Biochemist: Which surface of the target does this binder cover? The target is a bacterial antibiotic biosynthesis monooxygenase, or possibly one domain of it, and the binder is a nanobody.

Structural biologist: It covers one face of a helix, plus the loop that follows and the start of the next strand. The helix is rich in charge, both acidic and basic, while the loop adds a greasy aromatic side chain. Everything we discuss, structures and binding changes alike, is a structure prediction model's estimate; none of it was measured in a lab.

Biochemist: Here are the two sequences, each numbered sequentially from its first residue, so the nanobody numbers follow no antibody scheme.

Target: MFCMIAVIFSSTRTPEDDAGYAAMAERMDDLARAQDGFVAVESVRDPATRRGITVSYWRDEASARAWRQVAEHLQAQTQGRERWYSEYSVTVAEVSRTHRFP

Starting nanobody: QVQLQESGGGLVQAGGSLRLSCAASGRTFIIYSVGWFRQAPGKEREFVAAIILRYGITKYVDSVKGRFTISRDNSKNTVYLEMNSLKPEDTAVYYCGASLDKSGALDDLSSYDYWGQGTQVTVSS

This is the structural model for those sequences.
Amino acid sequence: MFCMIAVIFSSTRTPEDDAGYAAMAERMDDLARAQDGFVAVESVRDPATRRGITVSYWRDEASARAWRQVAEHLQAQTQGRERWYSEYSVTVAEVSRTHRFP
Amino acid sequence: QVQLQESGGGLVQAGGSLRLSCAASGRTFIIYSVGWFRQAPGKEREFVAAIILRYGITKYVDSVKGRFTISRDNSKNTVYLEMNSLKPEDTAVYYCGASLDKSGALDDLSSYDYWGQGTQVTVSS
């Protein structure tokens, strides 16, 4: 039995290179949706604080891990982690249940 | 409002090739992705391939990888599915769908907001 996996990326953006960040974020978003095992993603960023949270959901741990490797390689190529974020965290969690309203 | 029209289906011998077209009209600038799905009689509509229009990122079901190629021509608002090395099990009505937003997976039927009427593909042995 496979448990759905949530990958939670929390960060604060620096003011550096907003256009480059936006382009990378769009490409990352599209790449995630094309990955095997992708279920859903939700992302918000507060423009005032520049704090952002992205939660992606994956069918199982293997698909989540494969995605993280793709994402890490892309970010390394752009050197974006040091330029674009003043801090970030990644949390990986097993989803025990989901409730939706409506 | 978006309208989709499939074309290019037909009868072909196993091992043959066909190219399907999905022409979009209406407010085409709102389309995020286009997917091809197929439905054999008595079965559910199943994912074949999809393309995200802005960067051309693609996804395929495993059974068609290496045989089918999805592509787009944004100037004509048309998405193509080139099907090579066709097998009798590829026989189905092929539908194109358009998704307007980024929620959900490319291979999930519920991600698609507009559908064409379908084009029949029949592969004889």

Structural biologist: On the target, the helix presents Glu26, Arg27, Asp29, Asp30, Leu31, Arg33 and Ala34. The loop runs through Gln35, Asp36 and Phe38, and Val39 begins the strand. The nanobody meets them with all three of its binding loops, CDR1, CDR2 and CDR3.

Biochemist: Start in CDR2, then. Does Ile57Met raise binding?

Structural biologist: It does, by prediction, and Met57 is carried forward. Ile57 lies against the target's Asp30 and Leu31; Met57 keeps both and adds Arg27. A longer nonpolar side chain probably covers more of the helix, although a few contacts elsewhere in the nanobody thin out.

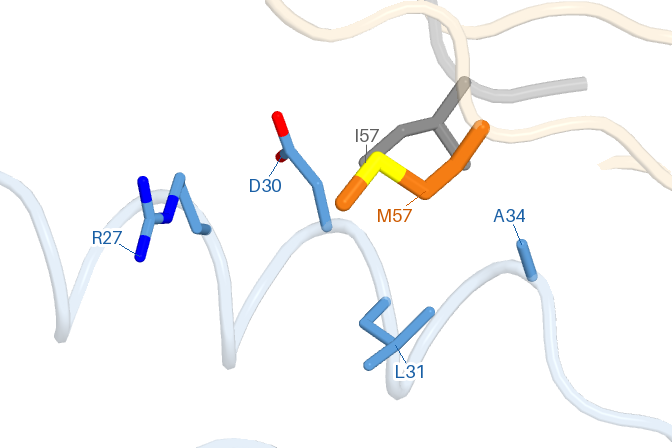
Close-up of Ile57Met, with the old side chain in gray, the new one in orange and the target's Arg27, Asp30, Leu31 and Ala34 in blue. Dashes in these pictures mark polar contacts in a single prediction; a bond that most other predictions lack is treated as absent in the text.

Biochemist: Next, also in CDR2, is Tyr55Asp. Should we consider that variant a downgrade from the incumbent?

Structural biologist: Yes, a large predicted downgrade, so Tyr55 stays. Tyr55 hydrogen-bonds to the target's Glu26 and rests against Glu26 and Arg27. With Asp55 the model finds no placement it trusts. The likely reason is the loss of the aromatic ring, and a negative charge facing Glu26 would hardly help.

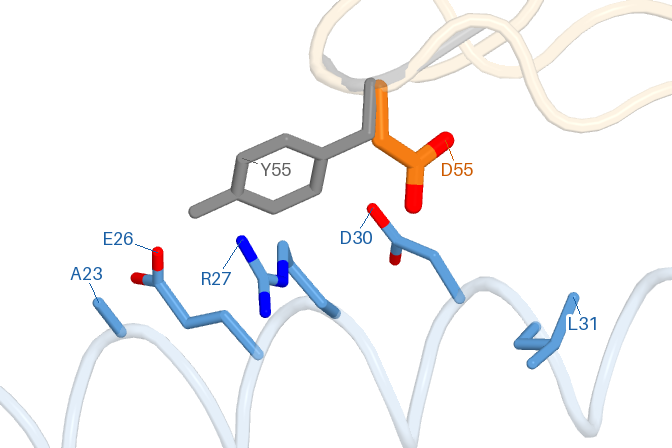
Close-up of Tyr55Asp, laid onto the earlier design's pose, with the target's Ala23, Glu26, Arg27, Asp30 and Leu31.

Biochemist: Moving to CDR3: does the Leu106Phe variant retain, exceed or fall short of the incumbent's binding?

Structural biologist: It falls far short in the prediction, and Leu106 is kept. Leu106 sits against the target's Ala34, a small residue, and the Phe106 variant has no dependable pose. I infer that this spot suits a compact aliphatic side chain better than a flat aromatic ring.

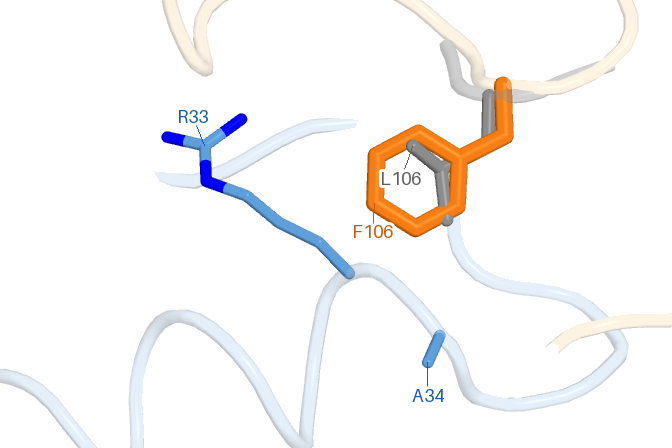
Close-up of Leu106Phe, laid onto the earlier design's pose, with the target's Arg33 and Ala34.

Biochemist: True or false: the Met57Asp variant would outperform the incumbent.

Structural biologist: False; it is predicted to underperform, and Met57 remains. Asp57 does form a salt bridge with the target's Arg27 and still touches Asp30 and Leu31. But it also brings a negative charge close to Asp30, and that repulsion probably costs more than the new salt bridge returns.

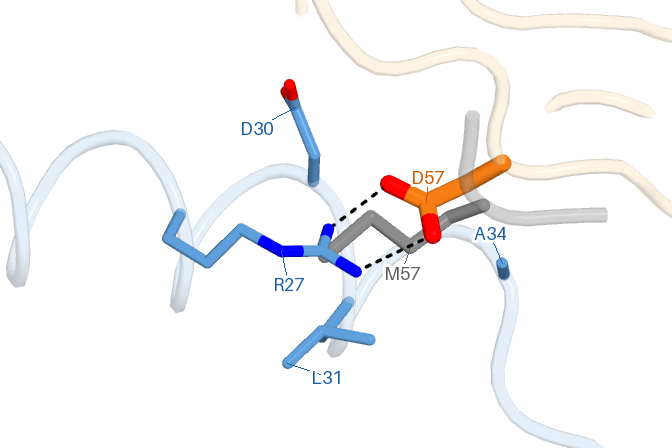
Close-up of Met57Asp, with the target's Arg27, Asp30, Leu31 and Ala34.

Biochemist: Categorise Lys102Tyr, in CDR3: affinity-enhancing, affinity-reducing or affinity-neutral?

Structural biologist: Affinity-reducing, strongly so by prediction, and Lys102 stays. Lys102 makes a salt bridge with the target's Asp29, while its backbone hydrogen-bonds to Arg33. Its charge also sits near that of Arg33, which is a drawback. Tyr102 leaves the model without a credible pose, plausibly because it has no positive charge to offer Asp29.

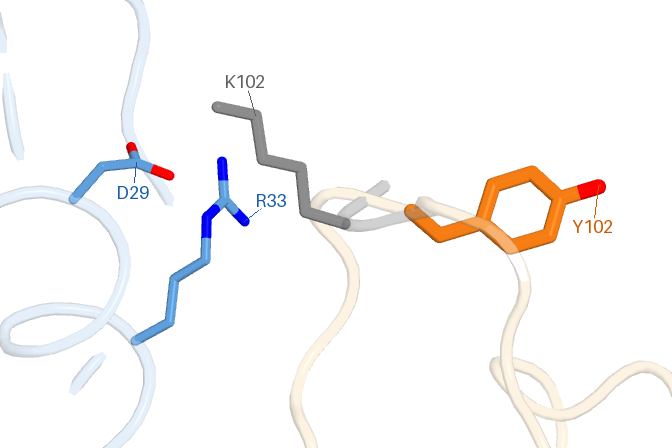
Close-up of Lys102Tyr, laid onto the earlier design's pose, with the target's Asp29 and Arg33.

Biochemist: Back to Tyr55, this time with the opposite charge. Does Tyr55Arg raise binding?

Structural biologist: It doesn't; it is predicted to lower it severely, so the incumbent is unchanged. Arg55 might have been expected to pair with the target's Glu26, yet no reliable pose emerges. Acidic and basic replacements both fail here, and what they share is the loss of tyrosine's ring.

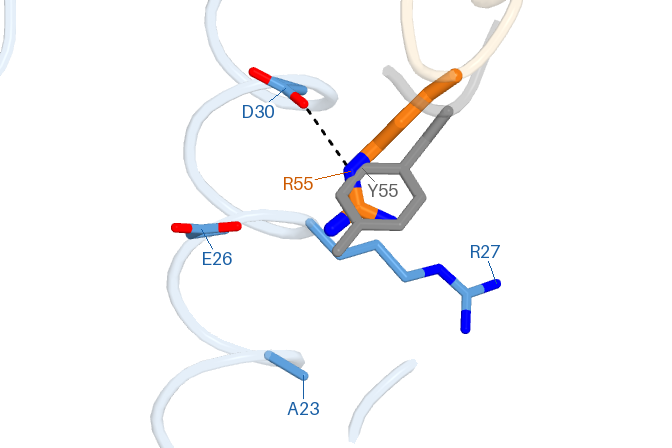
Close-up of Tyr55Arg, with the target's Ala23, Glu26, Arg27 and Asp30.

Biochemist: Would the Lys59Glu variant, at the far end of CDR2, be a downgrade from the incumbent?

Structural biologist: Yes, a large one by prediction, and Lys59 is retained. In the incumbent, Lys59 only grazes the target's Ala34 and Gln35, but Glu59 still costs the model its confident placement. The substitution reverses the charge, which may matter, though such light contacts don't explain so big an effect.

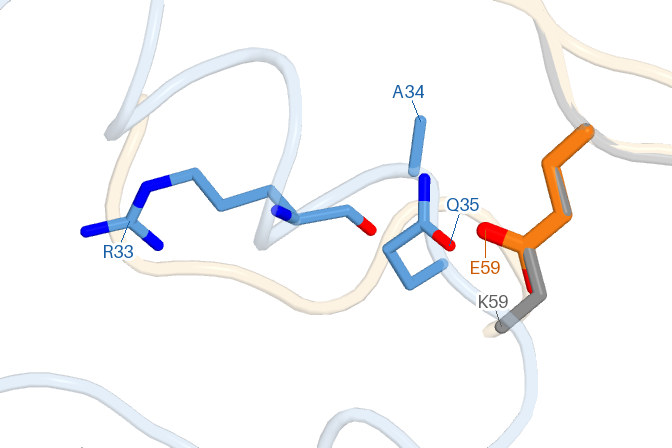
Close-up of Lys59Glu, laid onto the earlier design's pose, with the target's Arg33, Ala34 and Gln35.

Biochemist: In CDR3, does the Ala105Trp variant retain, exceed or fall short of the incumbent's binding?

Structural biologist: It exceeds it, the model predicts, and Trp105 joins the incumbent beside Met57. Ala105 has no lasting contact with the target. Trp105 lies against Phe38, and its side chain hydrogen-bonds to the backbone of Val39. A large aromatic surface meeting the target's own aromatic residue is the probable gain. Elsewhere, the nanobody's Lys65 picks up a salt bridge with the target's Asp36.

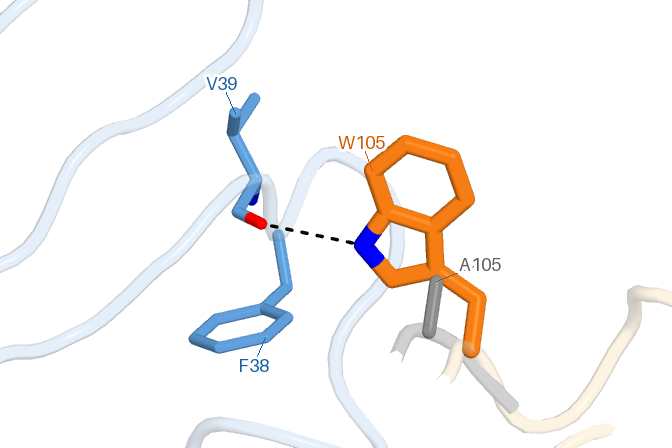
Close-up of Ala105Trp, with the target's Phe38 and Val39.

Biochemist: True or false: the Arg54Lys variant, in CDR2, would outperform the incumbent.

Structural biologist: True; it is predicted to outperform it, and Lys54 is carried forward. Arg54 forms salt bridges with both Glu26 and Asp30 of the target, whereas Lys54 keeps only the one with Glu26. The positive charge is preserved, but the contacts don't show why fewer of them should score better.

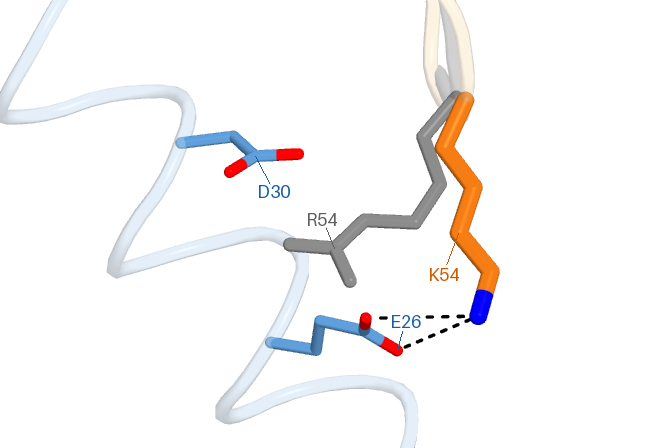
Close-up of Arg54Lys, with the target's Glu26 and Asp30.

Biochemist: How would you categorise Thr58Ser, also in CDR2: affinity-enhancing, affinity-reducing or affinity-neutral?

Structural biologist: Affinity-neutral, as predicted, so Thr58 stays. Thr58 makes only marginal contact with the target's Ala34, and Ser58 does the same. Trading one small hydroxyl-bearing side chain for another at the rim changes little.

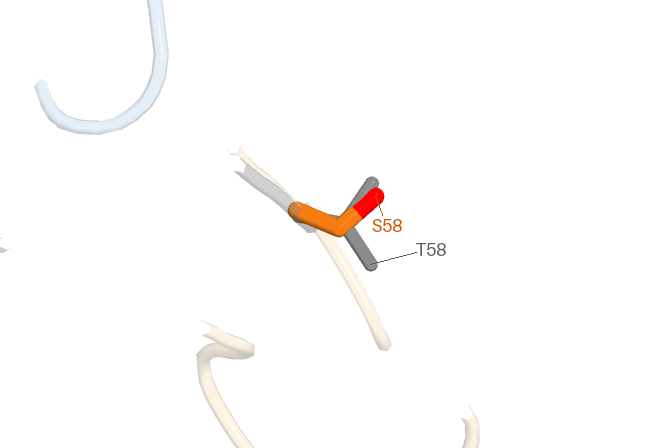
Close-up of Thr58Ser, where no target residue is close enough to be drawn.

Biochemist: Position 106 again, with a bigger ring. Does Leu106Trp raise binding?

Structural biologist: It doesn't; the prediction is a steep loss, and Leu106 holds its place. Leu106 still rests on the target's Ala34, and Trp106 yields no pose worth trusting. As with phenylalanine, a bulky aromatic ring seems a poor substitute for leucine here.

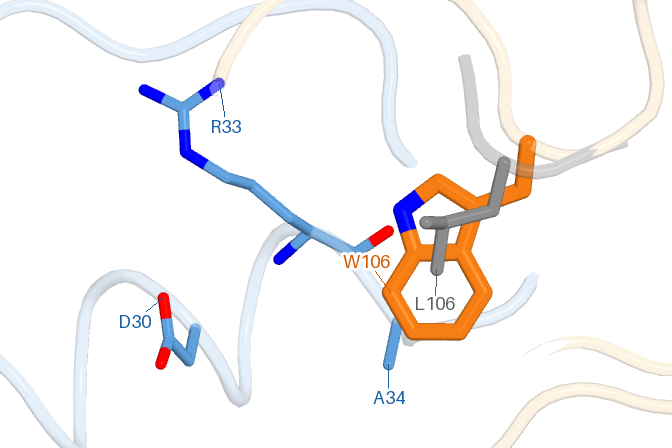
Close-up of Leu106Trp, laid onto the earlier design's pose, with the target's Asp30, Arg33 and Ala34.

Biochemist: Now a double variant: Met57Ala in CDR2 together with Ser103Lys in CDR3. Is it a downgrade from the incumbent?

Structural biologist: No, a predicted upgrade, and both substitutions are carried forward. Ala57 gives up Met57's contact with the target's Arg27 but keeps Asp30 and Leu31. Neither Ser103 nor Lys103 has a stable contact with the target. The two changes came together, so the gain can't be assigned to either, and the contacts don't account for it.

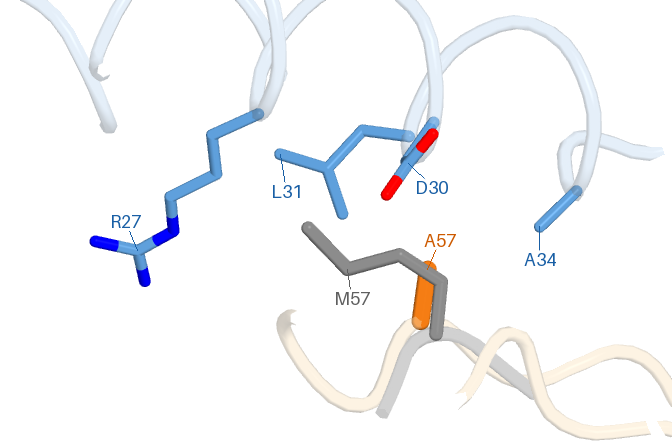
Close-up of Met57Ala, with the target's Arg27, Asp30, Leu31 and Ala34.

Biochemist: Does the Tyr55Asn variant retain, exceed or fall short of the incumbent's binding?

Structural biologist: It falls well short by prediction, so Tyr55 stays. Tyr55 now packs against the target's Glu26 and Arg27 without the earlier hydrogen bond. Asn55 is polar and uncharged, yet the model can't place this variant convincingly either. That again points to the missing aromatic ring.

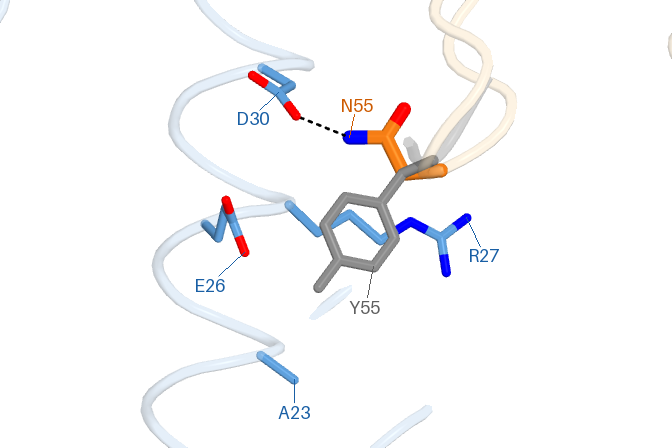
Close-up of Tyr55Asn, with the target's Ala23, Glu26, Arg27 and Asp30.

Biochemist: Another pair: Tyr32Arg in CDR1 with Lys102Phe in CDR3. True or false: this variant would outperform the incumbent.

Structural biologist: False; it is predicted to underperform badly, and neither substitution is kept. Tyr32 hydrogen-bonds to the target's Asp30, and Lys102 has its salt bridge with Asp29. The double variant has no confident placement. Phe102 removes a positive charge, as Tyr102 did, but this pair can't tell us how much each change contributes.

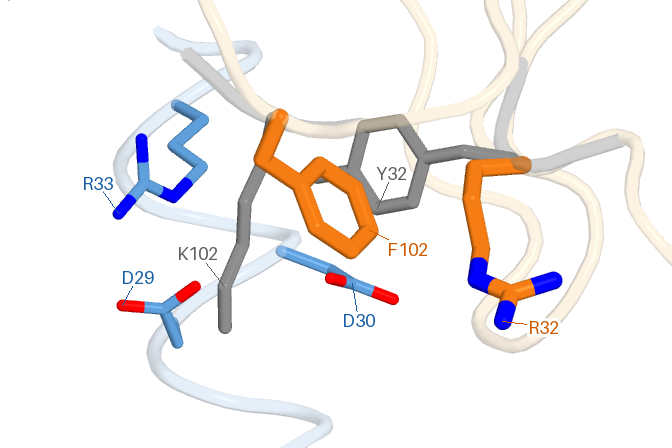
Close-up of Tyr32Arg and Lys102Phe, laid onto the earlier design's pose, with the target's Asp29, Asp30 and Arg33.

Biochemist: Leu106Phe returns, now on an incumbent with Lys54, Ala57, Lys103 and Trp105. How do you categorise it?

Structural biologist: Affinity-reducing, and again by a wide predicted margin; Leu106 stays. Its contact with the target's Ala34 is the one at stake, and Phe106 once more leaves the pose unsettled. The changes made since the first attempt haven't made this position any more welcoming to an aromatic ring.

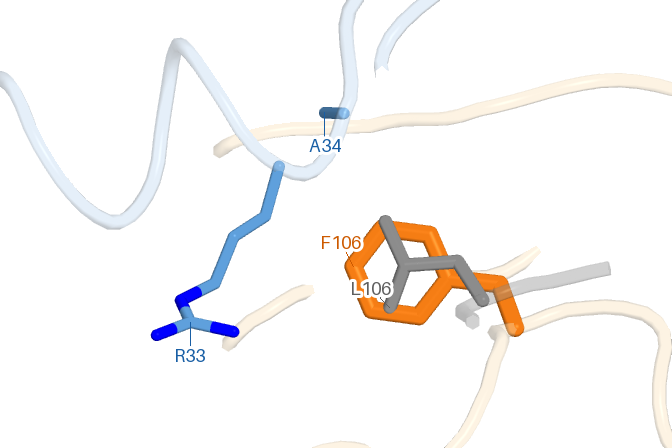
Close-up of Leu106Phe on the later design, with the target's Arg33 and Ala34.

Biochemist: Does Ile52His, in CDR2, raise binding?

Structural biologist: It doesn't; it is predicted to lower it drastically, so Ile52 remains. Ile52 packs against the target's Asp30, and with His52 the model loses any firm pose. Replacing a nonpolar side chain with a polar ring is the likely problem.

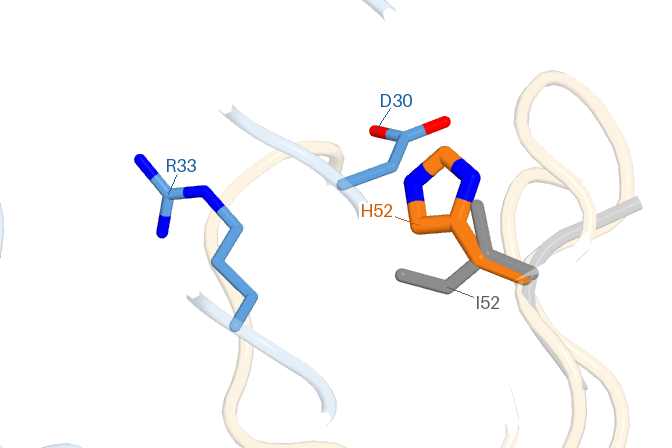
Close-up of Ile52His, laid onto the earlier design's pose, with the target's Asp30 and Arg33.

Biochemist: And Tyr32Leu, on its own in CDR1: a downgrade from the incumbent?

Structural biologist: Yes, a large predicted downgrade, and Tyr32 is kept. Tyr32 hydrogen-bonds to the target's Asp30. Leu32 has no polar group in its side chain to replace that bond, which probably explains why no sound pose survives. Here the change at position 32 stands alone, so the loss belongs to it.

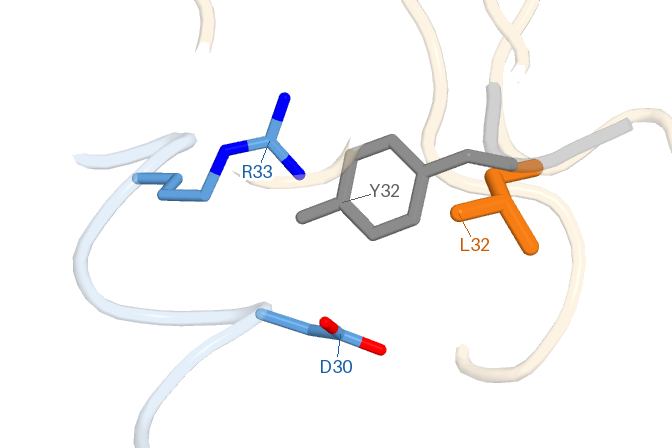
Close-up of Tyr32Leu, with the target's Asp30 and Arg33.

Biochemist: Next come Thr58Asn and Leu106His together. Does the variant retain, exceed or fall short of the incumbent's binding?

Structural biologist: It falls far short by prediction, and neither is adopted. Thr58 only brushes the target's Ala34, while Leu106 packs against it. The variant has no trustworthy pose. Losing leucine is the natural suspect, since other rings fail at 106, but the pairing leaves that unproven.

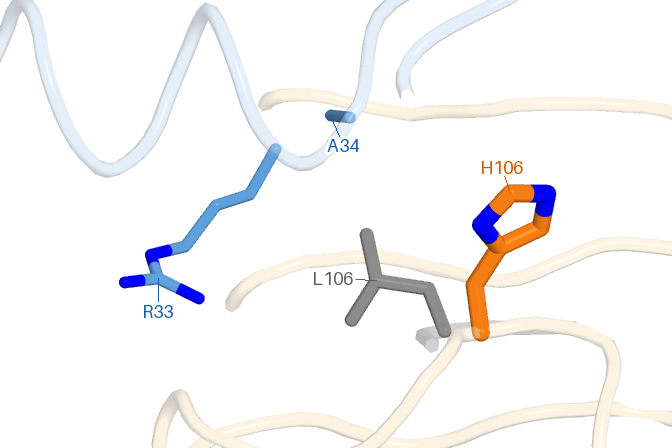
Close-up of Leu106His, with the target's Arg33 and Ala34.

Biochemist: True or false: the Thr58Arg variant would outperform the incumbent.

Structural biologist: False; the two are predicted to tie, and Thr58 stays. Arg58, though much larger and charged, has the same faint contact with the target's Ala34 as Thr58. The side chain probably finds little of the target to engage.

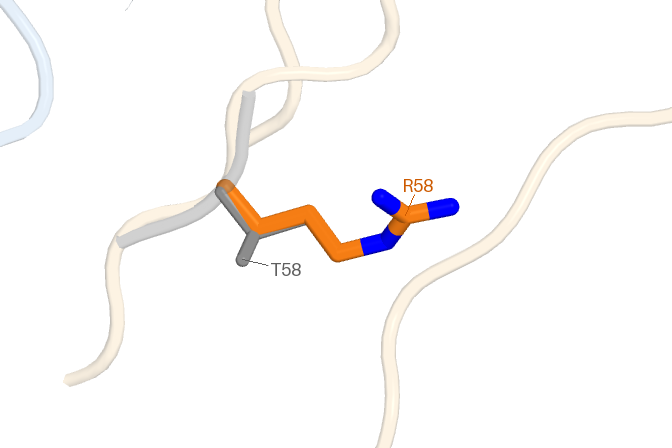
Close-up of Thr58Arg, where no target residue is close enough to be drawn.

Biochemist: So which design finishes as the overall best?

Structural biologist: The one carrying Arg54Lys, Ile57Ala, Ser103Lys and Ala105Trp. It is predicted to bind far better than the starting nanobody, with a confident interface.

Final nanobody: QVQLQESGGGLVQAGGSLRLSCAASGRTFIIYSVGWFRQAPGKEREFVAAIILKYGATKYVDSVKGRFTISRDNSKNTVYLEMNSLKPEDTAVYYCGASLDKKGWLDDLSSYDYWGQGTQVTVSS

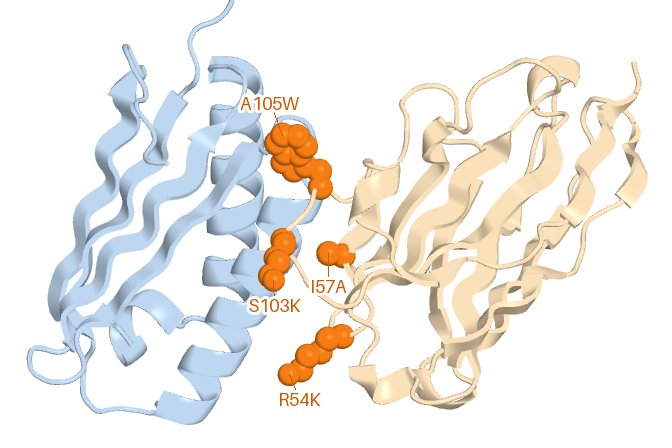
The whole final complex, with the target in pale blue, the nanobody in pale orange and the side chains that differ from the start as orange spheres.

Biochemist: What does this target want from a binder?

Structural biologist: The predictions favor matching its acidic helix with well-placed positive charge: Lys54 for Glu26 and Lys102 for Asp29. They favor tyrosine at 55, where acidic, basic and neutral polar replacements all fail, and tyrosine at 32, which hydrogen-bonds to Asp30. Position 52 favors a nonpolar side chain over histidine, and 106 favors leucine over aromatic rings, though histidine there was only tried in a pair. At 105, a large aromatic side chain pays off by reaching Phe38 and Val39.

Biochemist: And the less settled positions?

Structural biologist: At 57, nonpolar side chains do well, but alanine's share of the credit is tangled up with Lys103. Position 58 tolerates serine or arginine with no gain, so it is a poor place to look for affinity. The things to avoid are negative charge at 55, 57 or 59, and giving up the lysine at 102.